Student: The target here is a protein from Mycoplasmopsis bovirhinis, and the binder is an 82-residue minibinder. What is the target, and where does the binder sit?
Target sequence: MCEIYEIINFKEVIEYINSKYQNLKINKGTILKLHEILMNALIDGNGYYRTRNIYVSGSKYIPPLLSQYQYKEMLKDTIKQDDLLTLPLLIAREQLFNDGNKRTATMLIQKALLQENKLFNLTLSNNKDFKLVLLHYYQTKDKEPLEQFINQNTIDLSCKTTKSLKKEH
Starting binder sequence: MKKSVEELIEKLVELAAKTGNEDYPNAIFQVNLVFAKGDLKILKAARKVIKEQVKELGDEEFEELIEELFEAEIEELEKEEQ

This is the structural model for those sequences.
């Protein structure tokens, strides 16, 4: 369950993103810092790359355990790509950290969409489908179903109300 | 962040801890991200979307706390824009 540090850490992550760095750029240093803050007092090794084997429940893909240098290079190469989803999905699939990978990846996706004034509408009714498209991505690296899911479940906050959408029938 | 907003967030955390449901902290996180944008129009639009998301949890206390949190933040931003 959620610990009080989980919430305190959320507040500190938001402050880090906004108060000091209005348009915080995502790079190696900021990714490690975000994880350090997010997982403070929840795990040992917050802010450091993974050091042990882990398994993702429900996935046949087993992310290989790499050296710290290999993780650093993988992250560096991924950040160069101009794709808002590639980095969060790498973190989640390759389990860049010992824990908090899904949470870190989700935070990055939500931040990236909110920069475009869009909100990812993840609900109880669609959460199971979200897990399925994530597992598909883990197995295959095919991100198209996941991209479709996100697009279909993202609401543009800069548009008029949802009542401005046409209604069928 | 104002003291009343912090108090409401603490109540939301306590409620989330009692449930063990990951959707509670996820909702709290989304709210904090929206607040961090500091944009009154976006805040009002997000209030509507998040209200529907939270309604699906079926926890009236959580729904009321989230709504109080938005009301407090909107009120603060309206003062600052004057």
């Amino acid at each position: 369950m959620c610990e009080i540090y989980e919430i305190i850490n959320f507040k500190e992550v938001i402050e880090y993103i906004n108060s000091k760095y209005q348009n915080l750029k995502i790079n190696k240093g900021t990714i490690l810092k975000l994880h350090e803050i997010l997982m403070n007092a929840l795990i040992d090794g917050n802010g450091y790359y993974r050091t042990r084997n882990i398994y993702v429940s429900g996935s046949k893909y087993i992310p290989p355990l790499l050296s710290q240098y290999q993780y650093k290079e993988m992250l560096k190469d991924t950040i160069k790509q101009d794709d808002l989803l590639t980095l969060p999905l790498l973190i989640a699939r390759e389990q860049l950290f010992n824990d908090g990978n899904k949470r870190t990846a989700t935070m990055l996706i939500q931040k990236a969409l909110l920069q475009e004034n869009k909100l990812f509408n993840l609900t109880l009714s669609n959460n199971k489908d979200f897990k399925l498209v994530l597992l598909h991505y883990y197995q295959t690296k095919d991100k198209e179903p996941l991209e479709q899911f996100i697009n279909q479940n993202t609401i543009d906050l800069s548009c008029k109300t949802t009542k401005s959408l046409k209604k069928e029938h | 962040m104002k003291k009343s907003v912090e108090e409401l967030i603490e109540k939301l955390v306590e409620l989330a801890a009692k449930t063990g449901n990951e959707d509670y902290p996820n909702a709290i996180f989304q709210v904090n991200l929206v607040f961090a944008k500091g944009d009154l129009k976006i805040l009002k639009a997000a209030r509507k979307v998040i209200k529907e998301q939270v309604k699906e949890l079926g926890d009236e206390e959580f729904e009321e706390l989230i709504e109080e949190l938005f009301e407090a933040e909107i009120e603060e931003l309206e003062k600052e824009e004057q």

Tutor: The target belongs to the Fic/DOC family, many of whose members attach AMP to other proteins, and the sequence may be one domain of it. Its site is mostly helical, with greasy residues such as I7, F10, L114 and L119, plus L157 on a loop. Polar residues lie among them, including N117, N121, T123 and S125. The binder is three helices. Helix 2 lies along the target's helices with F29, Q30, L33 and K37, while helix 3 covers L119, I155 and L157 and reaches the 121-125 stretch with Q53 and E56. All of this, poses and binding outcomes alike, is computed; nothing has been measured.

Student: The first step is V49->Y, on helix 3 of the binder. Does the variant retain less affinity than the incumbent, which is still the starting design?

Tutor: No, it is predicted to retain about the same, so V49 stays. V49 packs on the target's L119 and I155, and Y49 does too. The larger aromatic ring probably still suits this greasy patch. Nearby, Q53 stops packing on N121, while F29 and L33 both pick up I17.

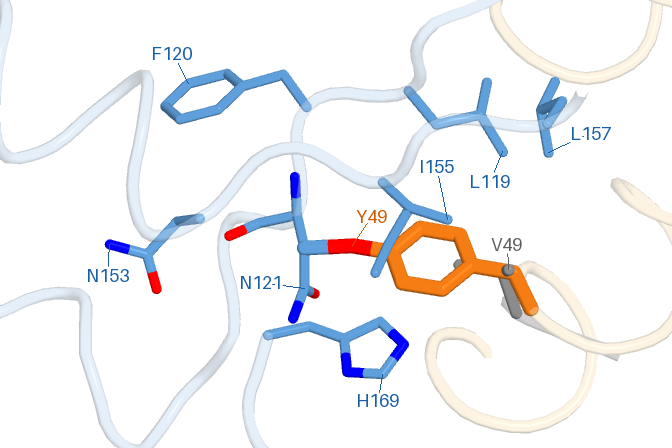
V49->Y on the binder, with target residues including L119, I155 and L157. The close-ups each come from a single predicted structure, whose polar contacts are dashed; the discussion ignores those that don't recur across predictions.

Student: Next is K37->V, on helix 2. How is the favourability of binding affected?

Tutor: It goes down, by a large margin in the predictions, so K37 stays. The lysine hydrogen-bonds to the backbone of the target's L114 and to N117, and also packs on L114. With V37, the model finds no pose it can trust. Valine can't form side-chain hydrogen bonds, which probably explains part of the loss.

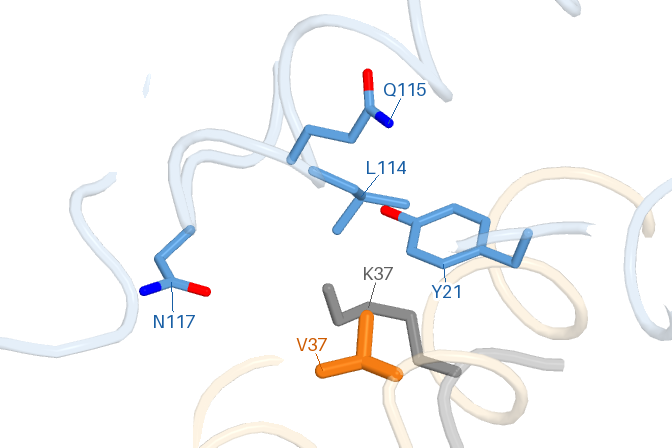
K37->V on the binder, with target residues Y21, L114, Q115 and N117.

Student: The next edit is L57->F, near the far end of the helix 3 contacts. Is it an improvement over the incumbent?

Tutor: Yes, a predicted improvement, and F57 is carried forward. L57 has no steady contact with the target, whereas F57 packs on L124. A larger, aromatic side chain plausibly covers more of that leucine. F29 and L33 also gain contact with I17 in this pose.

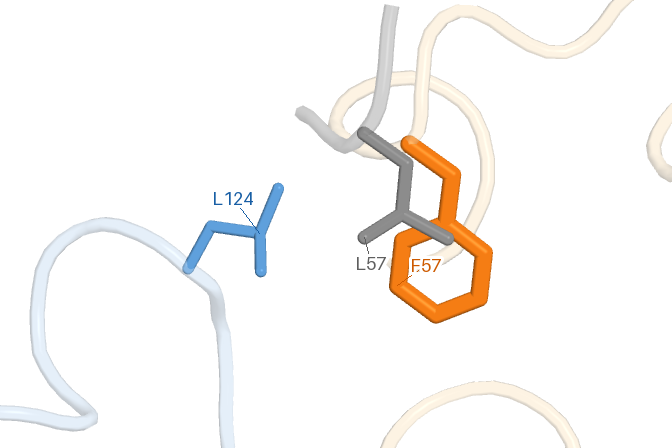
L57->F on the binder, with target residue L124.

Student: Now E52->K, also on helix 3. Is binding lower or higher afterwards?

Tutor: Neither; it is predicted to be essentially the same, and E52 stays. Neither the glutamate nor the lysine holds a steady contact with the target, so reversing the charge here probably matters little.

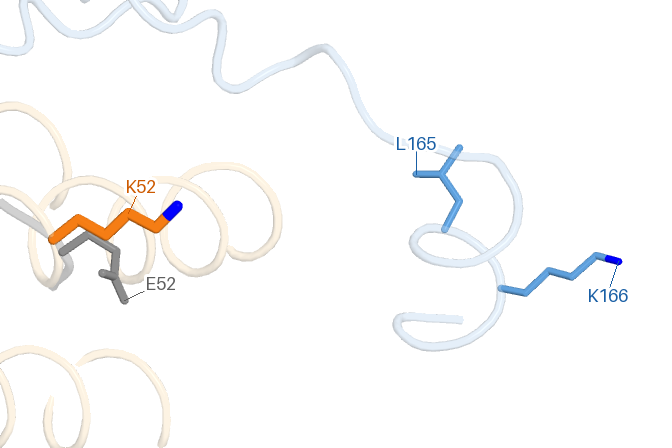
E52->K on the binder, with target residues L165 and K166.

Student: In which direction does L33->N, on helix 2, push binding?

Tutor: Downward, in the predictions, so L33 stays. The leucine packs on the target's I17, Q110 and K111. N33 only grazes I17, K111 and L114. The neighbouring N32 does gain a hydrogen bond to N18, but that seems not to make up for swapping a greasy side chain for a polar one.

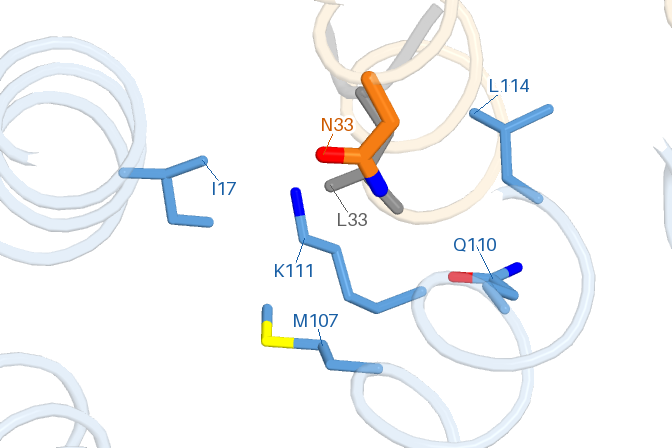
L33->N on the binder, with target residues I17, M107, Q110, K111 and L114.

Student: Step six is D23->M, at the start of helix 2. Does this variant retain less affinity than the incumbent?

Tutor: No, it is predicted to hold more, and M23 joins F57 in the incumbent. D23 makes one hydrogen bond, to N127. M23 gives that up and packs on L122, T123, L124 and N127, so a longer, greasy side chain seems to suit this stretch better. Other contacts shift as well: E22 forms a salt bridge with K131 and N26 a hydrogen bond with Q110, while E56 stops packing on T123.

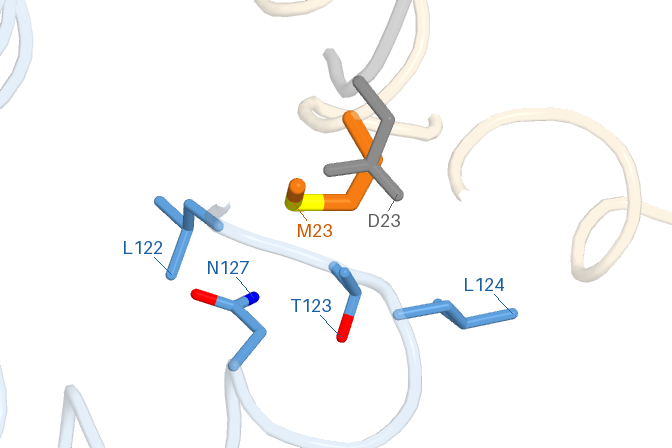
D23->M on the binder, with target residues L122, T123, L124 and N127.

Student: Then Q30->F, in the middle of helix 2. What happens to the favourability of binding?

Tutor: It goes down, and the predicted drop is large, so Q30 stays. The glutamine packs on Q110 and L119 and hydrogen-bonds to the backbone of F120. F30 keeps only the packing on Q110. Phenylalanine has no polar group to replace that hydrogen bond, a likely part of the cost. I50 also loses L119.

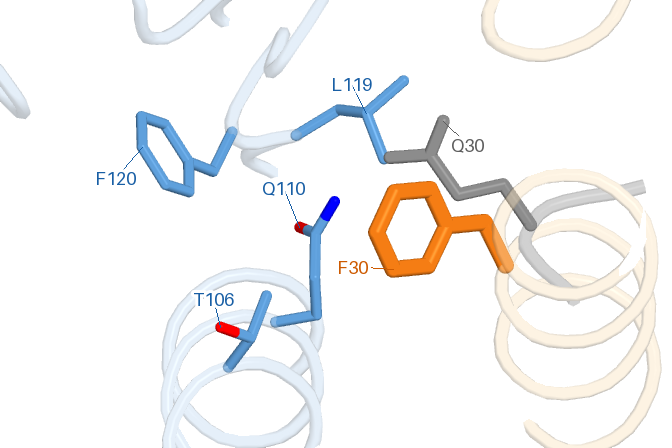
Q30->F on the binder, with target residues T106, Q110, L119 and F120.

Student: The same position again, with Q30->R. Is this one an improvement?

Tutor: No, it is predicted to be on par, and Q30 stays. R30 still packs on L119 and hydrogen-bonds to the backbone of F120, and it adds hydrogen bonds to Q110 and the backbone of L122. Against that, N26 loses its hydrogen bond to Q110 and F29 its packing there. A polar side chain that keeps the F120 bond seems to be enough to hold level.

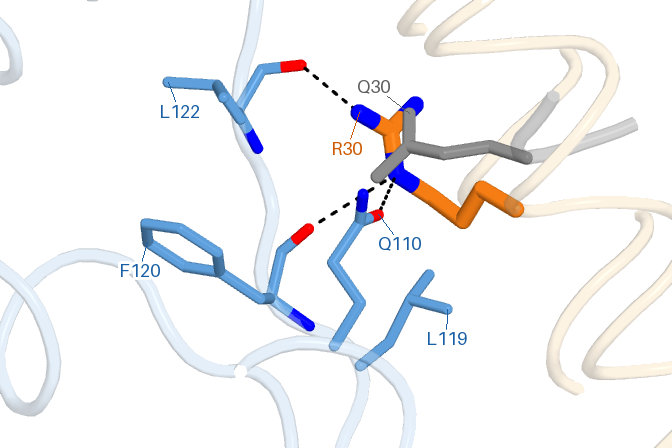
Q30->R on the binder, with target residues Q110, L119, F120 and L122.

Student: What about A36->G, on helix 2? Is binding lower or higher?

Tutor: Neither, by prediction; it is about the same, and A36 stays. Alanine and glycine both make only slight contact with the target's N18, so there was little to lose at this spot. Q53 does lose its hydrogen bond to the backbone of L122, with no clear effect on the outcome.

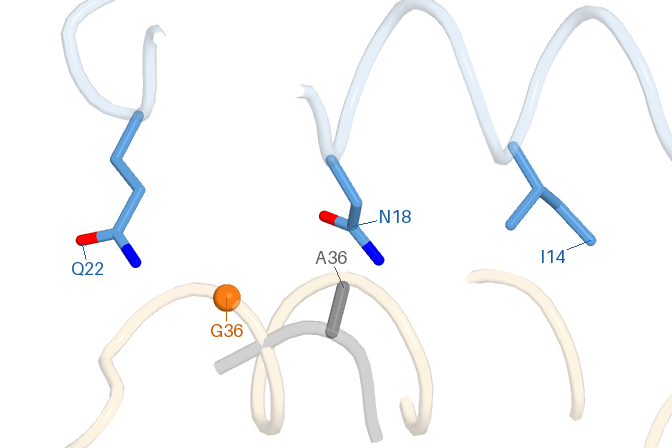
A36->G on the binder, with target residues I14, N18 and Q22.

Student: And A46->L, on helix 3: which way does it push binding?

Tutor: Downward, and far, in the predictions, so A46 stays. The small alanine packs on L157. With L46, the model has no reliable pose to offer. The bulkier side chain may not fit where alanine did, though without a trusted pose that remains a guess.

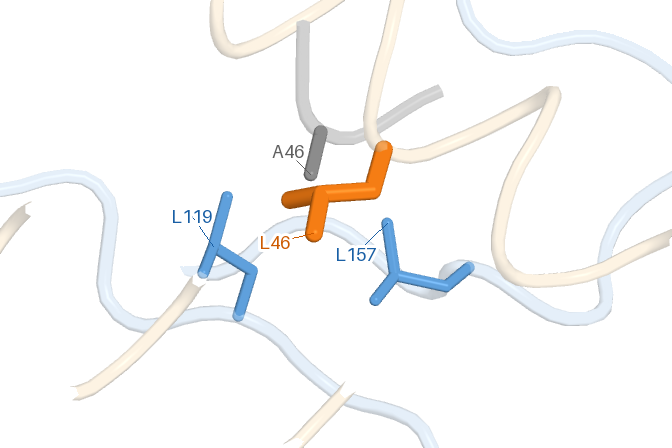
A46->L on the binder, with target residues L119 and L157.

Student: N21->T sits in the loop just before helix 2. Does it retain less affinity than the incumbent?

Tutor: Yes, it is predicted to retain less, so N21 stays. N21 makes only light contact with L124, and T21 makes no steady contact at all. Around it, E22 trades its salt bridge with K131 for one with R103, and M23 stops packing on N127, while Q30 gains a hydrogen bond to Q110. With gains and losses this mixed, the contacts don't settle the cause.

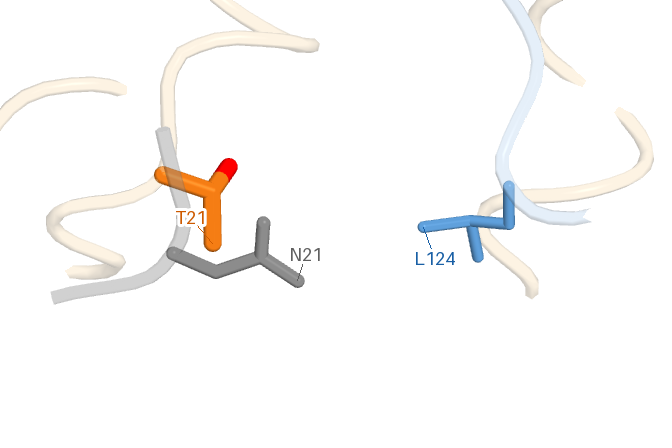
N21->T on the binder, with target residue L124.

Student: Next comes E56->Y, on helix 3. How does it affect the favourability of binding?

Tutor: It goes down in the predictions, and E56 stays. The glutamate hydrogen-bonds to S125 and to the backbones of L124 and S125, and packs on L124. Y56 packs on T123 and L124 but makes none of those hydrogen bonds, and their loss probably outweighs the added packing. M23 also lets go of L124 and N127, and E22 loses K131.

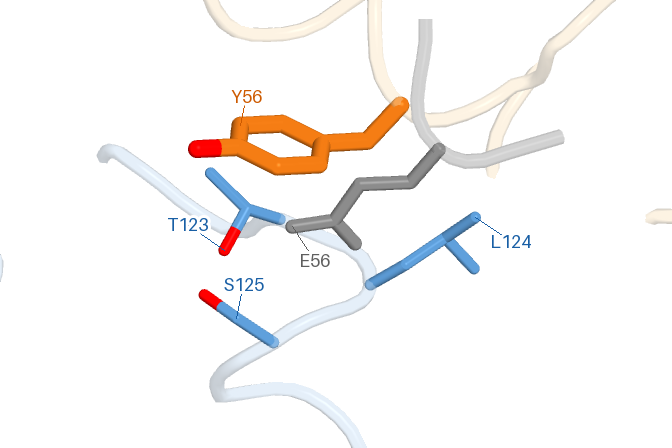
E56->Y on the binder, with target residues T123, L124 and S125.

Student: Back to position 49, with V49->I. Is that an improvement?

Tutor: No, it is on par by prediction, and V49 stays. Both side chains pack on L119, N121 and I155, and isoleucine is only slightly larger and just as greasy, so similar binding is unsurprising.

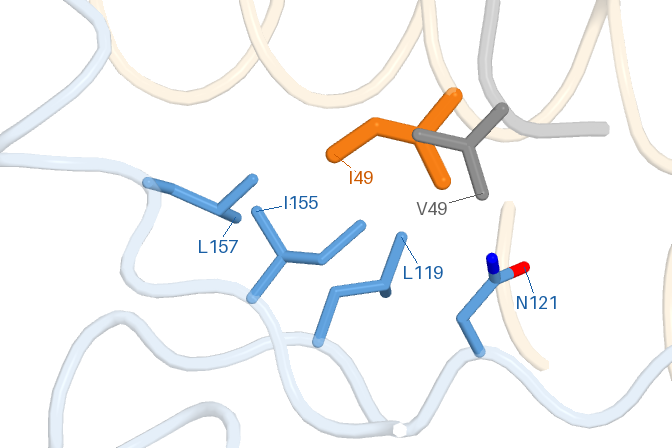
V49->I on the binder, with target residues L119, N121, I155 and L157.

Student: E10->V is on helix 1. Does it leave binding lower or higher?

Tutor: Lower, in the predictions, so E10 stays. The glutamate has no steady contact with the target, and V10 only grazes I7. Elsewhere, E22 loses its salt bridge with K131, M23 its packing on N127 and Q30 its packing on L119. That slight greasy touch probably can't offset those losses.

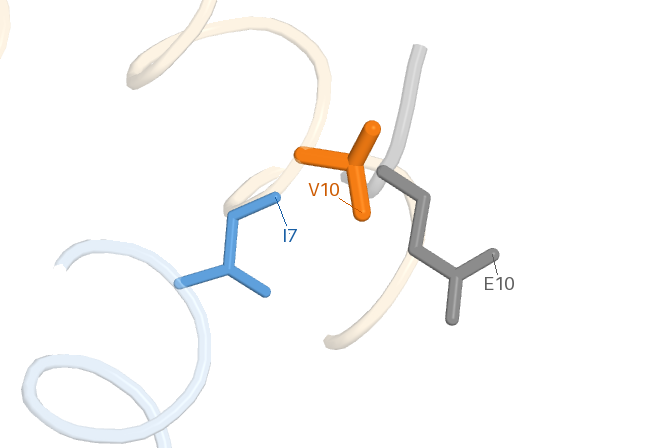
E10->V on the binder, with target residue I7.

Student: Position 37 comes up again, now as K37->E. In which direction does binding go?

Tutor: Downward, by prediction, and K37 stays. E37 still packs on L114 but loses the hydrogen bonds to N117 and to the backbone of L114. Reversing the charge probably removes what lysine supplies there. I42 also lets go of S158.

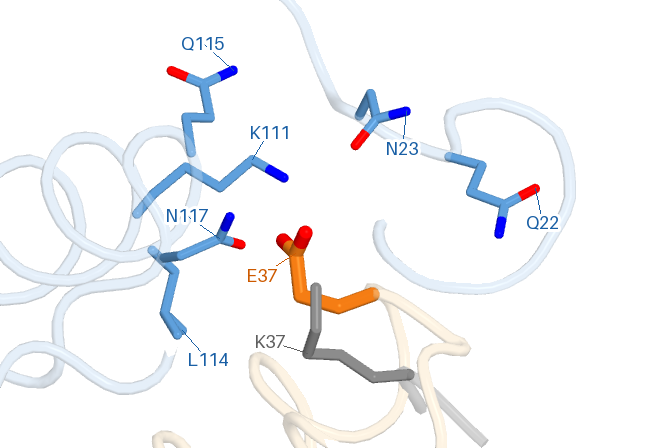
K37->E on the binder, with target residues including K111, L114, Q115 and N117.

Student: Then A36->N. Does that variant retain less affinity than the incumbent?

Tutor: No, it is predicted to retain about the same, and A36 stays. N36 packs on N18 where alanine only brushed it, yet the extra contact brings no predicted gain. With glycine also level here, the position seems tolerant.

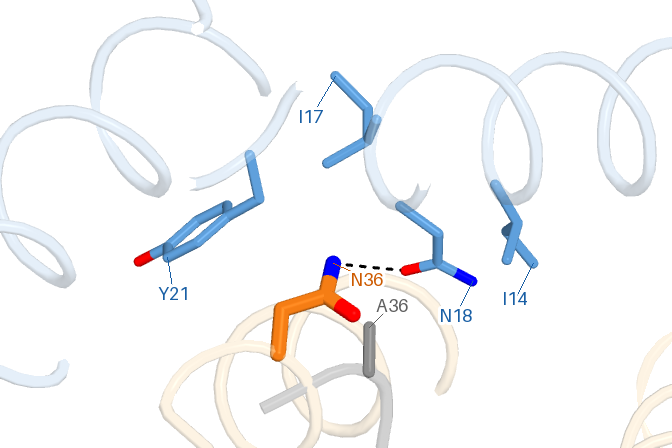
A36->N on the binder, with target residues I14, I17, N18 and Y21.

Student: What does V13->I, on helix 1, do to the favourability of binding?

Tutor: It goes up in the predictions, so I13 joins M23 and F57 in the incumbent. V13 packs on the target's I7, while I13 packs on F10 and K11 instead. The slightly larger greasy side chain may suit that surface better.

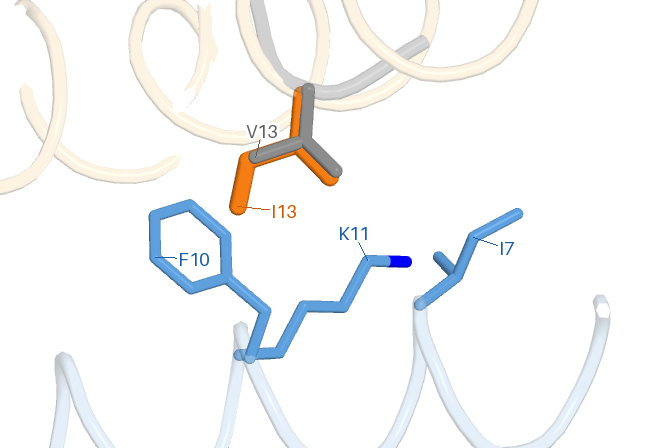
V13->I on the binder, the old binder laid onto the new pose, with target residues I7, F10 and K11.

Student: K37->E returns, this time on the incumbent with I13. Is it an improvement now?

Tutor: No, it's a step backward, and a large one in the predictions, so K37 stays. As before, E37 packs on L114 without lysine's hydrogen bonds to N117 and the L114 backbone. I13 regains I7 and A36 packs on N18, but those gains don't rescue the variant.

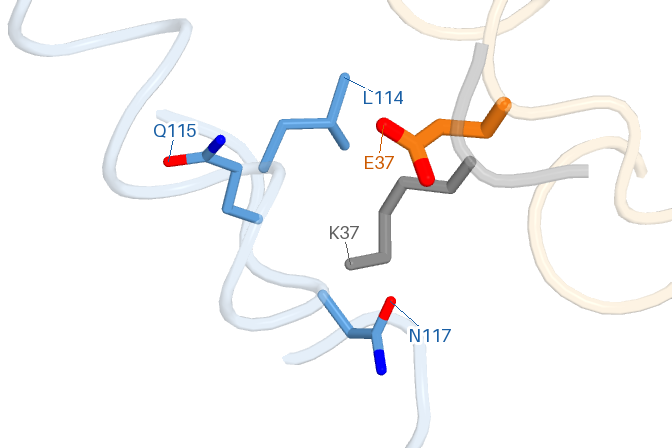
K37->E on the binder carrying I13, with target residues L114, Q115 and N117.

Student: So which design comes out best overall?

Tutor: The incumbent carrying V13->I + D23->M + L57->F, which is predicted to bind far better than the starting design.
Final binder sequence: MKKSVEELIEKLIELAAKTGNEMYPNAIFQVNLVFAKGDLKILKAARKVIKEQVKEFGDEEFEELIEELFEAEIEELEKEEQ

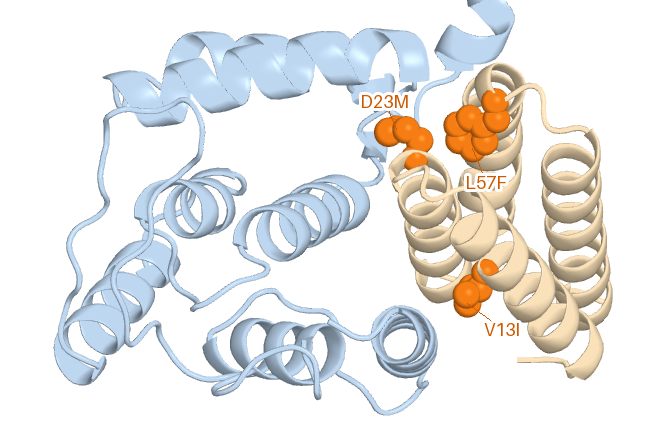
The whole final complex, with the target pale blue, the binder pale orange and the side chains that differ from the start as orange spheres.

Student: What does this target want from a binder?

Tutor: The predictions favor a greasy core with well-placed polar contacts. On helix 2, keep a lysine at 37 for N117 and the L114 backbone; valine and glutamate both lose. Keep a polar side chain at 30 that can reach the F120 backbone: glutamine and arginine are level, phenylalanine far worse. Leucine suits 33 better than asparagine, and methionine suits 23 better than aspartate. On helix 3, keep glutamate at 56 for S125 and the L124 backbone, and a small alanine at 46 against L157, where leucine fails. Position 49 accepts valine, isoleucine or tyrosine against L119 and I155. Isoleucine at 13 and phenylalanine at 57 are favored too, though F57 has no steady contact in the final pose, so its role there is less clear. Positions 36 and 52 tolerate the changes tried. Avoid putting valine at 10 or threonine at 21; both are predicted to weaken binding, for reasons the contacts only partly show.